A tryptophan on a helical face of the flagellar protein FliT from Methylobacter was the most distinctive residue of the site, flanked by methionine, alanine and leucines, with charged side chains toward either end. The binder was a 121-residue nanobody (VHH). All structures and binding effects described here were predicted by a model, and experiments might show otherwise.

Target sequence, possibly a single domain: MSLSIQQNKLAEIIDFTDKMLGYANAGDWESVDALQRIRDGVITDLFSDSVIVEADFLAEQIRHILKVDKEIMALGWLYRNDLQEQLRKIQQGKSAVKAYSAL

Starting nanobody: QVQLQESGGGLVQAGGSLRLSCAASGRTFSIAAMGWFRQAPGTEREFVAAITWSGGTTYYADSVKGRFTISIDKAKNTVYLQMNSLKPEDTAVYYCAADAEISPGYYEEYWGQGTQVTVSS

Predicted complex (target, then binder):
């Protein structure tokens, strides 16, 4: 795999990573998941050969990816807790009004 | 692997203010997010507020919006909850929680022991 091909694949990975953060901030977790799968494929392809990208540059890009992925995970945690609280309130309403319902 | 210690609870008059703190300590972890929950006797634990560590994105329960502010001090691994305009219904044990990366790509949720907040009328 040529250096220019590896550089292009790394640029694609960064672009997918940045887009995933945008979707996470918008609450579009389906798009986050879909882009993650595509990005995982490009990552696998890039590292299937010896990587000849300059080491310090590669390390900087990896650091960026890990930093953004950590924020995506954090946003997911907040979203799940907010969703769980909304569901708790709905279930409490159901329990107060419809606990006597057989369904 | 991660230990959370709350402080700053106590007794306060309605309309008053308190600031809760929660410090994270332990070995080899990276905080992704922290938050506050509360539980009054005879109720389920409820979400209060949370913040992402890096981006600073916040979420608040509707019951506390405009009165409570969550913030962080990254250098101290500490999250704060500034509670203003306190009401008797804010009386609860307040728990700190964190989502932490304990190894690459592996996240676990941790909980503190709780701090009592009592708001008298």
């Amino acid at each position: 795999m040529s250096l220019s091909i590896q550089q292009n694949k790394l640029a694609e990975i960064i672009d997918f990573t940045d887009k995933m953060l945008g979707y996470a901030n918008a609450g579009d977790w389906e798009s986050v998941d879909a882009l993650q799968r595509i990005r995982d494929g490009v990552i696998t392809d890039l590292f299937s050969d010896s990587v000849i990208v300059e080491a310090d540059f590669l390390a900087e890009q990896i650091r960026h990816i890990l930093k953004v992925d950590k924020e995506i995970m954090a946003l997911g945690w907040l979203y799940r807790n907010d969703l769980q609280e909304q569901l708790r309130k709905i279930q409490q309403g159901k329990s107060a009004v419809k606990a006597y319902s057989a369904l | 692997q991660v230990q959370l210690q709350e402080s700053g609870g106590g007794l306060v008059q309605a309309g008053g203010s308190l600031r809760l703190s929660c410090a994270a300590s332990g070995r080899t972890f990276s905080i992704a997010a922290m938050g506050w929950f509360r539980q009054a006797p005879g109720t389920e634990r409820e979400f209060v507020a949370a913040i992402t560590w890096s981006g600073g994105t916040t979420y608040y329960a509707d019951s506390v919006k405009g009165r409570f502010t969550i913030s962080i001090d990254k250098a101290k691994n500490t999250v704060y909850l500034q509670m203003n305009s306190l009401k008797p219904e804010d009386t609860a044990v307040y728990y700190c929680a964190a989502d932490a990366e304990i190894s690459p790509g592996y996240y676990e949720e941790y909980w503190g022991q709780g701090t009592q907040v009592t708001v008298s009328s």

Residues are numbered sequentially along each chain, without an antibody numbering scheme. Initially, CDR1 lay against target K70, A74 and W77, CDR2 against E71, A74, L75, L78 and D82, CDR3 against M73 and W77, and the framework against N81, E85 and R88. Each round made substitutions in the best nanobody so far, called the reference, and was compared with it.

Round 1 combined A33F in CDR1 with A50E and T57F in CDR2, and predicted affinity fell sharply. The original residues had rested on target A74 and W77, L78, and L75, respectively. The variant could not be placed reliably, so crowding by the rings or a carboxylate beside leucine remained only possible explanations.

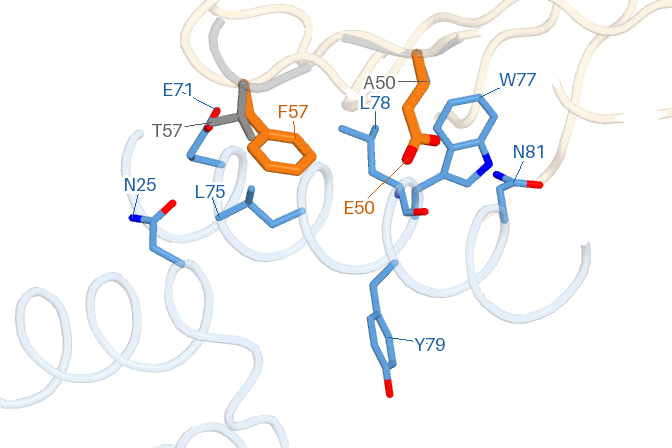
T57F and A50E laid onto the earlier pose near target L75, W77 and L78, with old side chains gray, new ones orange and target residues blue. Each close-up shows one of several predicted models, with close polar atoms joined by dashes; the description keeps to bonds found in a majority of the models.

In round 2, A32Y and S54N lowered predicted affinity. Nanobody A32 had sat against target K70 and A74, whereas S54 only grazed K67 and E71. Tyrosine may have been too large, but the binding geometry was too uncertain to tell.

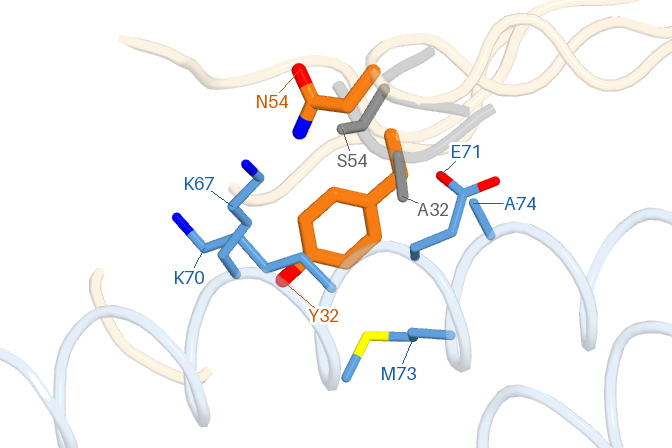
A32Y and S54N near target K67, K70, E71 and A74.

Round 3 paired Y59H in CDR2 with D99L in CDR3. Predicted affinity was higher, and the variant became the reference. Histidine largely gave up the tyrosine's packing on target L78 and D82, while leucine kept the contact with W77 and added M73. Replacing a charge with a hydrocarbon plausibly suited this nonpolar patch. In the framework, D62 gained a salt bridge to target K89, while E44 and F47 lost contact with target R88 and E85, respectively.

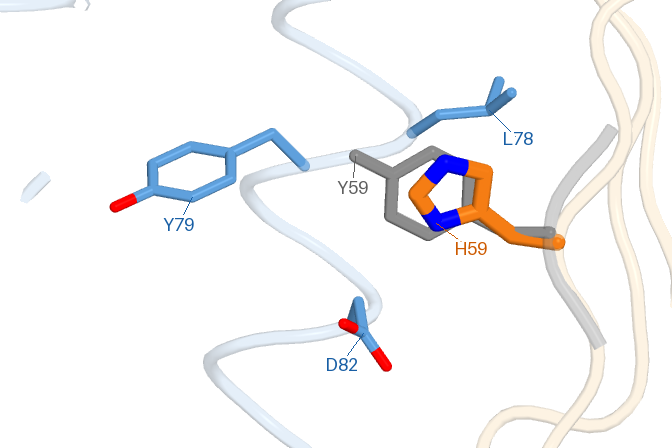
Y59H beside target L78, Y79 and D82.

H59Y and P104L, in round 4, left predicted affinity essentially unchanged and were not kept. Tyrosine again packed on target L78 and D82, and leucine in CDR3 reached L66, where proline had made no lasting contact. The added packing brought no net benefit.

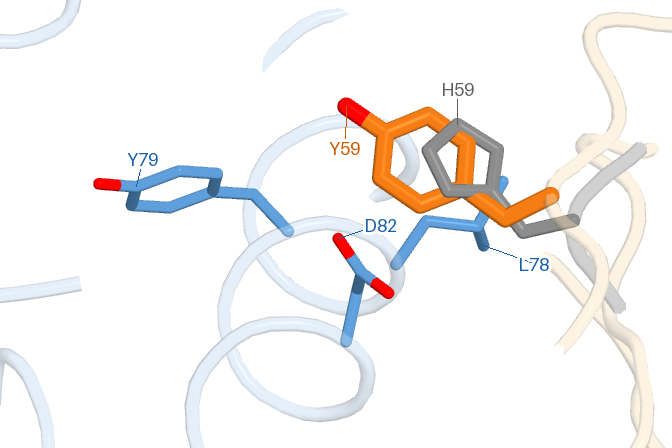
H59Y beside target L78, Y79 and D82.

Round 5 tested A97Q in CDR3, which was predicted to be neutral and was set aside. Glutamine lay against target W77 as alanine had, and nanobody A50 and E46 gained packing on target W77 and R88, respectively. The position evidently had room for a longer, polar side chain.

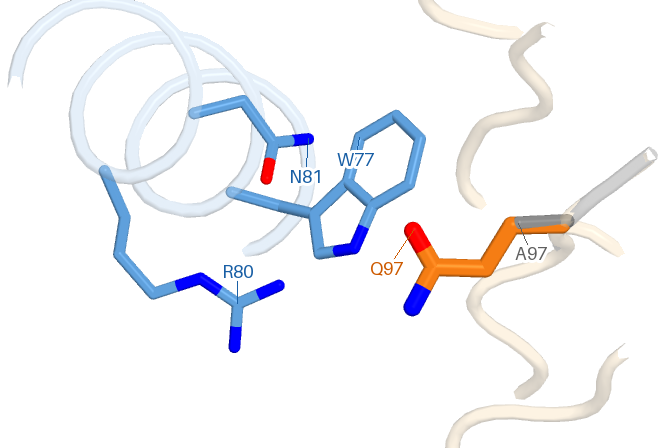
A97Q with target W77, R80 and N81.

Round 6 introduced S30E, I31F and T52V, which together were predicted to destabilize the complex. Glutamate replaced a hydrogen bond to target K70 with a salt bridge, but the backbone bond from position 31 to that lysine disappeared. Valine, lacking threonine's hydroxyl, lost the hydrogen bond to target E71, as did the backbone of nanobody G55. These losses may have outweighed the new charge pairing.

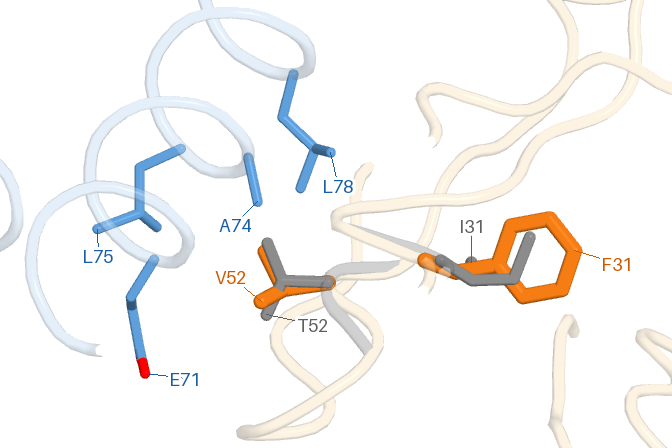
T52V and I31F, with target E71, A74, L75 and L78.

With L99F and Y107S in round 7, predicted affinity decreased. Phenylalanine touched target M73 and W77, as leucine had. Serine, however, left K70 and scarcely reached M73, both previously covered by the tyrosine in CDR3. Either substitution could have contributed.

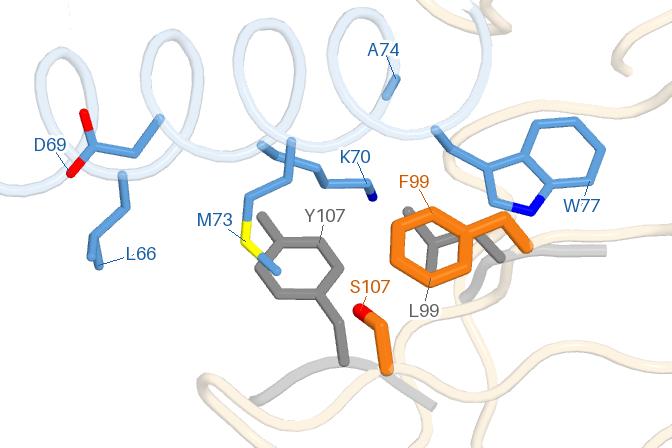
L99F and Y107S near target K70, M73 and W77.

In round 8, A98M in CDR3 raised predicted affinity and was carried forward. Both alanine and methionine only brushed target W77. Framework E44 regained its packing on target R88, but the contacts offered no clear explanation for the gain.

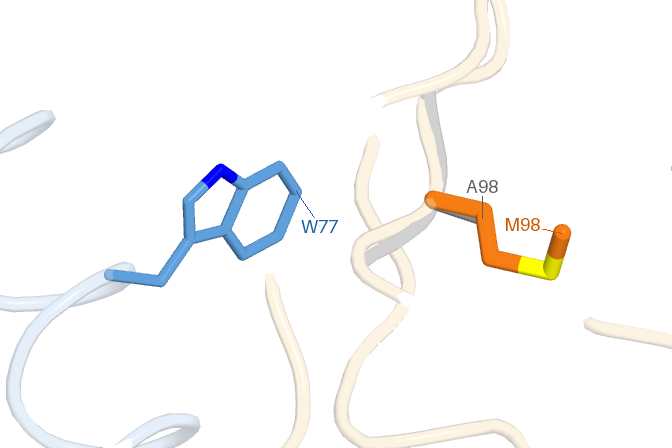
A98M near target W77.

Round 9 combined A32W, T57W and H59F, and predicted affinity was much lower. In the reference, these positions met target K70, L75 and D82, respectively, the histidine through a hydrogen bond that phenylalanine cannot form. No dependable binding geometry emerged. As in rounds 1 and 2, large rings at 32 or 57 may have obstructed the approach to the helix.

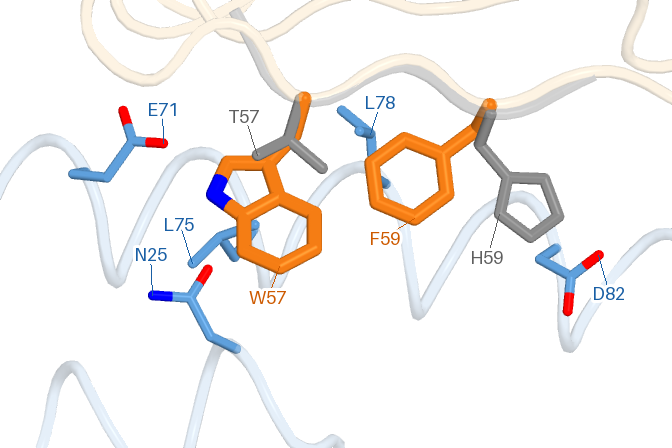
T57W and H59F laid onto the earlier pose near target L75, L78 and D82.

Round 10 brought together I31V, T52S and H59Y. Predicted affinity rose, and all three entered the reference. Valine preserved the backbone hydrogen bond to target K70. Serine kept the hydrogen bond to E71 while shedding threonine's packing on E71, A74, L75 and L78. Tyrosine exchanged histidine's hydrogen bond to D82 for broader packing across L78, Y79 and D82. Nanobody T57 also reached target L78, F47 reached D82, and Y107 bonded to the backbone of K70. A smaller residue at 52 may have let its neighbors settle closer, although this round did not isolate it.

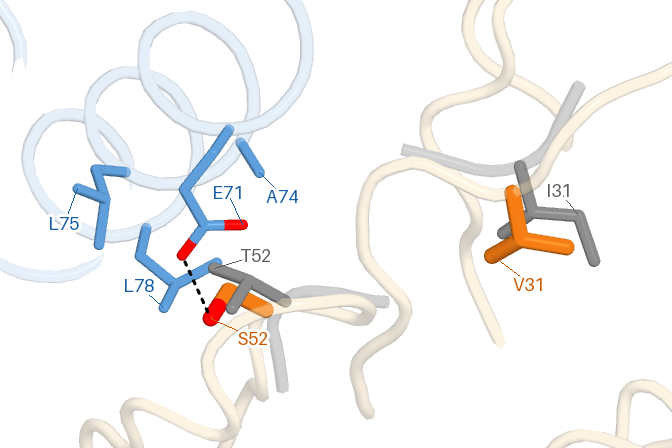
T52S and I31V, with target E71, A74, L75 and L78.

V31I and M98A, in round 11, made little difference to predicted affinity, and the reference stood. The backbone bond to target K70 persisted, and position 98 stayed at the fringe of W77. Valine therefore seemed an unlikely source of the preceding gain.

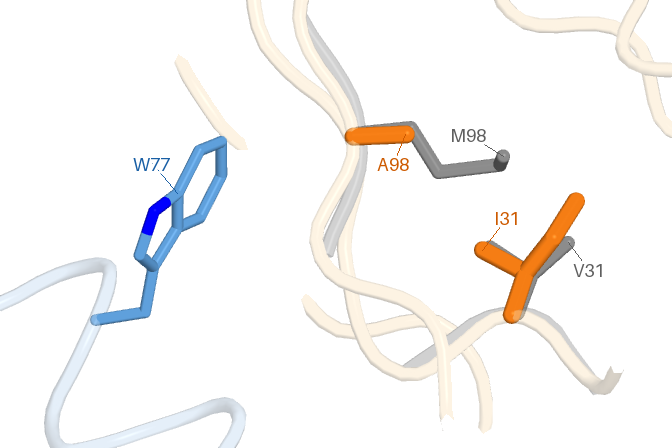
V31I and M98A, with target W77.

Round 12 tested M98A alone, and predicted affinity held steady. Neither residue did more than graze target W77. Methionine was retained, although its earlier advantage was not evident in this background.

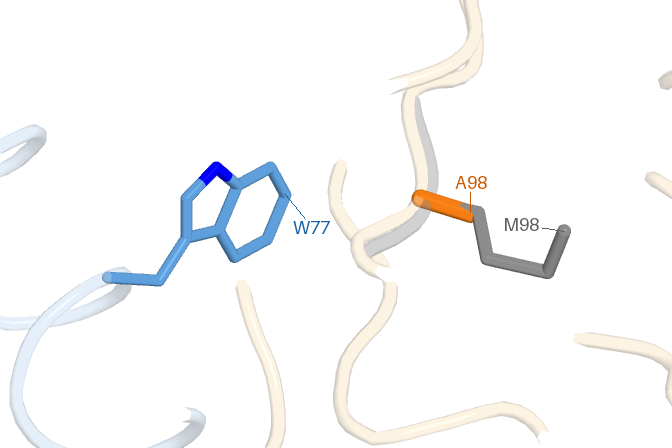
M98A near target W77.

In round 13, S52T, M98A and P104L scored below the reference in predicted affinity. Threonine kept the hydrogen bond to target E71 and recovered its packing, leucine met L66, and position 98 remained peripheral. Meanwhile, nanobody F47, T57 and Y59 lost contact with target D82, L78 and Y79, respectively, as though threonine's extra methyl group held them away.

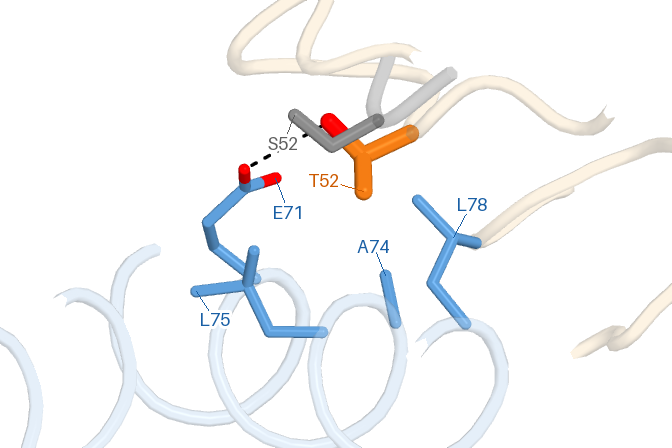
S52T among target E71, A74, L75 and L78.

Round 14 applied S52T and P104L without changing position 98, and predicted affinity decreased steeply. Both new side chains made the same contacts as in round 13, and nanobody T57 again lost target L78. Since P104L had been tolerated in round 4, threonine was the likelier cause, although the contacts did not explain the larger penalty.

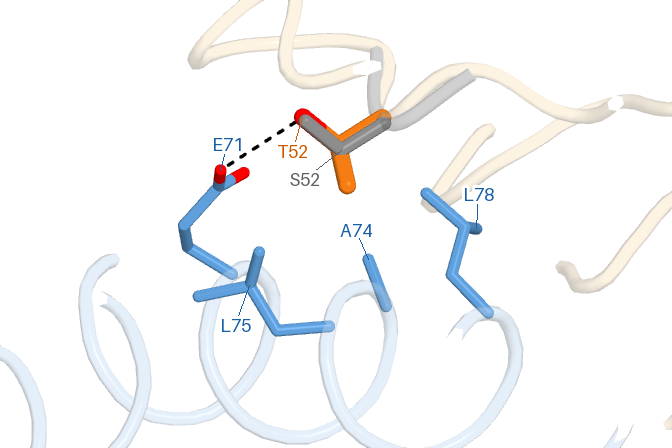
S52T beside target E71, A74, L75 and L78.

S52T and L99D, in round 15, were predicted to destabilize the complex strongly. Threonine again packed against the helix while nanobody T57 lost target L78. Aspartate touched target W77 but not M73, probably a poor exchange for leucine on a nonpolar surface. Nanobody F47 also lost target E85, whereas Y59 gained a hydrogen bond to D82.

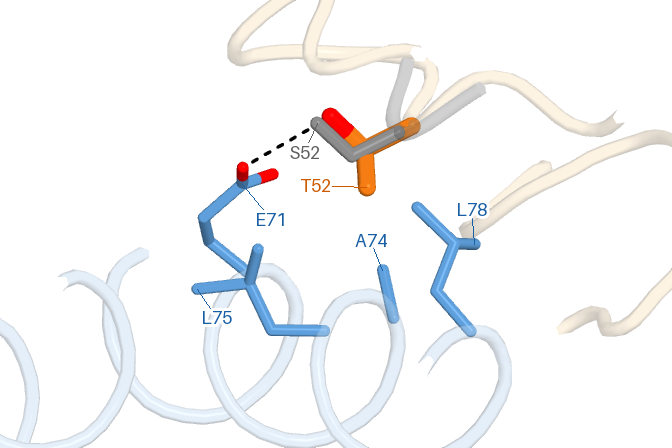
S52T facing target E71, A74, L75 and L78.

Round 16 made the single substitution S52H, and predicted affinity was far lower. Histidine packed on target E71, A74, L75 and L78 but lacked serine's hydrogen bond to E71. Nanobody A33 lost target A74, and F47 lost N81 and D82. The position appeared to need a small hydrogen-bond donor, with added bulk disturbing contacts elsewhere.

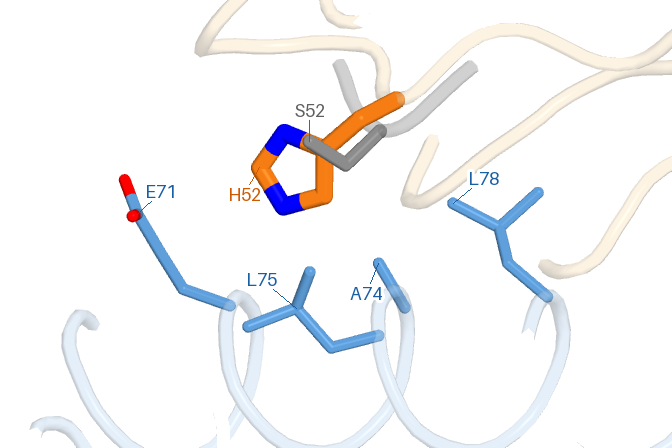
S52H among target E71, A74, L75 and L78.

Predicted affinity fell with L99F alone in round 17. The ring contacted target M73 and W77, as leucine had, and nanobody A32 gained A74, but Y107 lost its hydrogen bond to the backbone of target K70. In keeping with round 7, the rigid ring probably fitted less well than leucine.

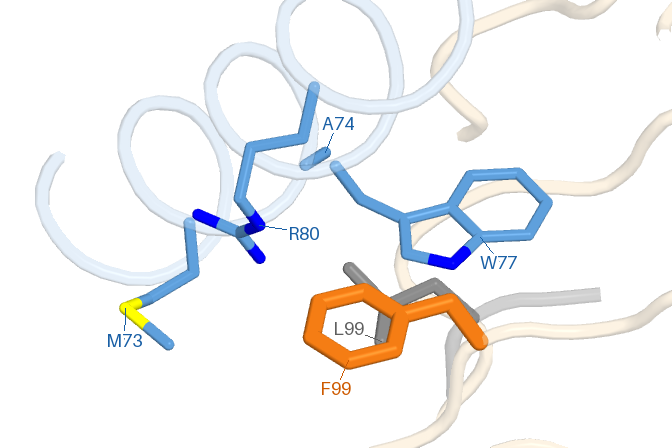
L99F with target M73, A74, W77 and R80.

Round 18 combined L99R, Y106K and E109D, and predicted affinity dropped markedly. Arginine kept target W77 but lost M73 and brought a positive charge close to R80. The shorter aspartate formed a salt bridge with R80 but gave up glutamate's hydrogen bond and packing with W77. Position 106 had no stable contact before or after. Repulsion and poorer coverage of the nonpolar patch were plausible causes.

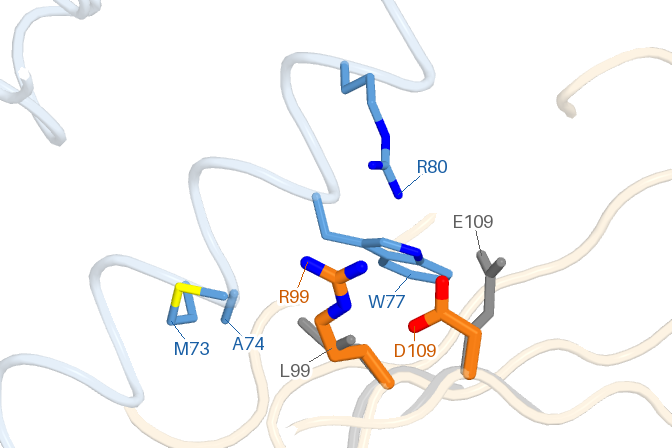
L99R and E109D near target M73, W77 and R80.

In round 19, A97G had no appreciable effect on predicted affinity and was not adopted. Removing the methyl group nearly abolished the contact with target W77, suggesting, together with round 5, that this contact contributed little.

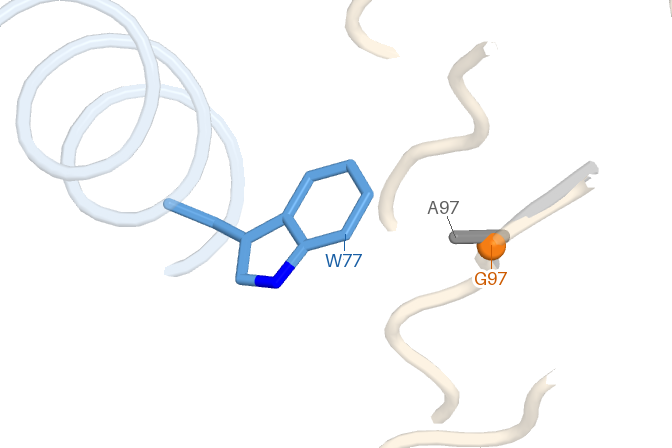
A97G beside target W77.

The best design overall was that of round 10, which differed from the start by I31V, T52S, A98M and D99L. Its predicted affinity was far higher than the starting nanobody's, and its interface was modelled with confidence.

Final nanobody: QVQLQESGGGLVQAGGSLRLSCAASGRTFSVAAMGWFRQAPGTEREFVAAISWSGGTTYYADSVKGRFTISIDKAKNTVYLQMNSLKPEDTAVYYCAMLAEISPGYYEEYWGQGTQVTVSS

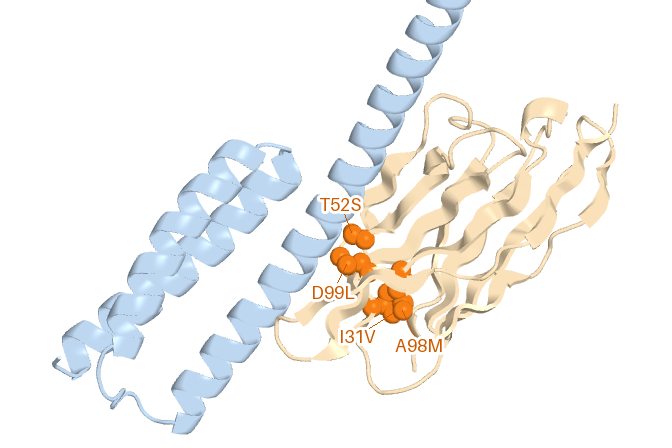
The final complex, with the target pale blue, the nanobody pale orange and side chains that differ from the start as orange spheres.

Overall, the predictions favored leucine at nanobody position 99, covering target M73 and W77, and a small hydroxyl-bearing residue at 52, bonded to target E71. The favored interface also had Y107 on target K70 and M73, E109 bonded to W77, S30 and the backbone at 31 bonded to K70, and T57 and Y59 spanning L75, L78, Y79 and D82. In the framework, F47 lay on target N81, D82 and E85, while E46 and D62 paired with R88 and K89. Nanobody positions 31, 97 and 98 tolerated some variation. The predictions disfavored phenylalanine at 99 and histidine at 52 directly. On the weaker evidence of combined substitutions, they also argued against charge at 99, threonine or valine at 52, large aromatics at 32, 33 or 57, and glutamate at 50.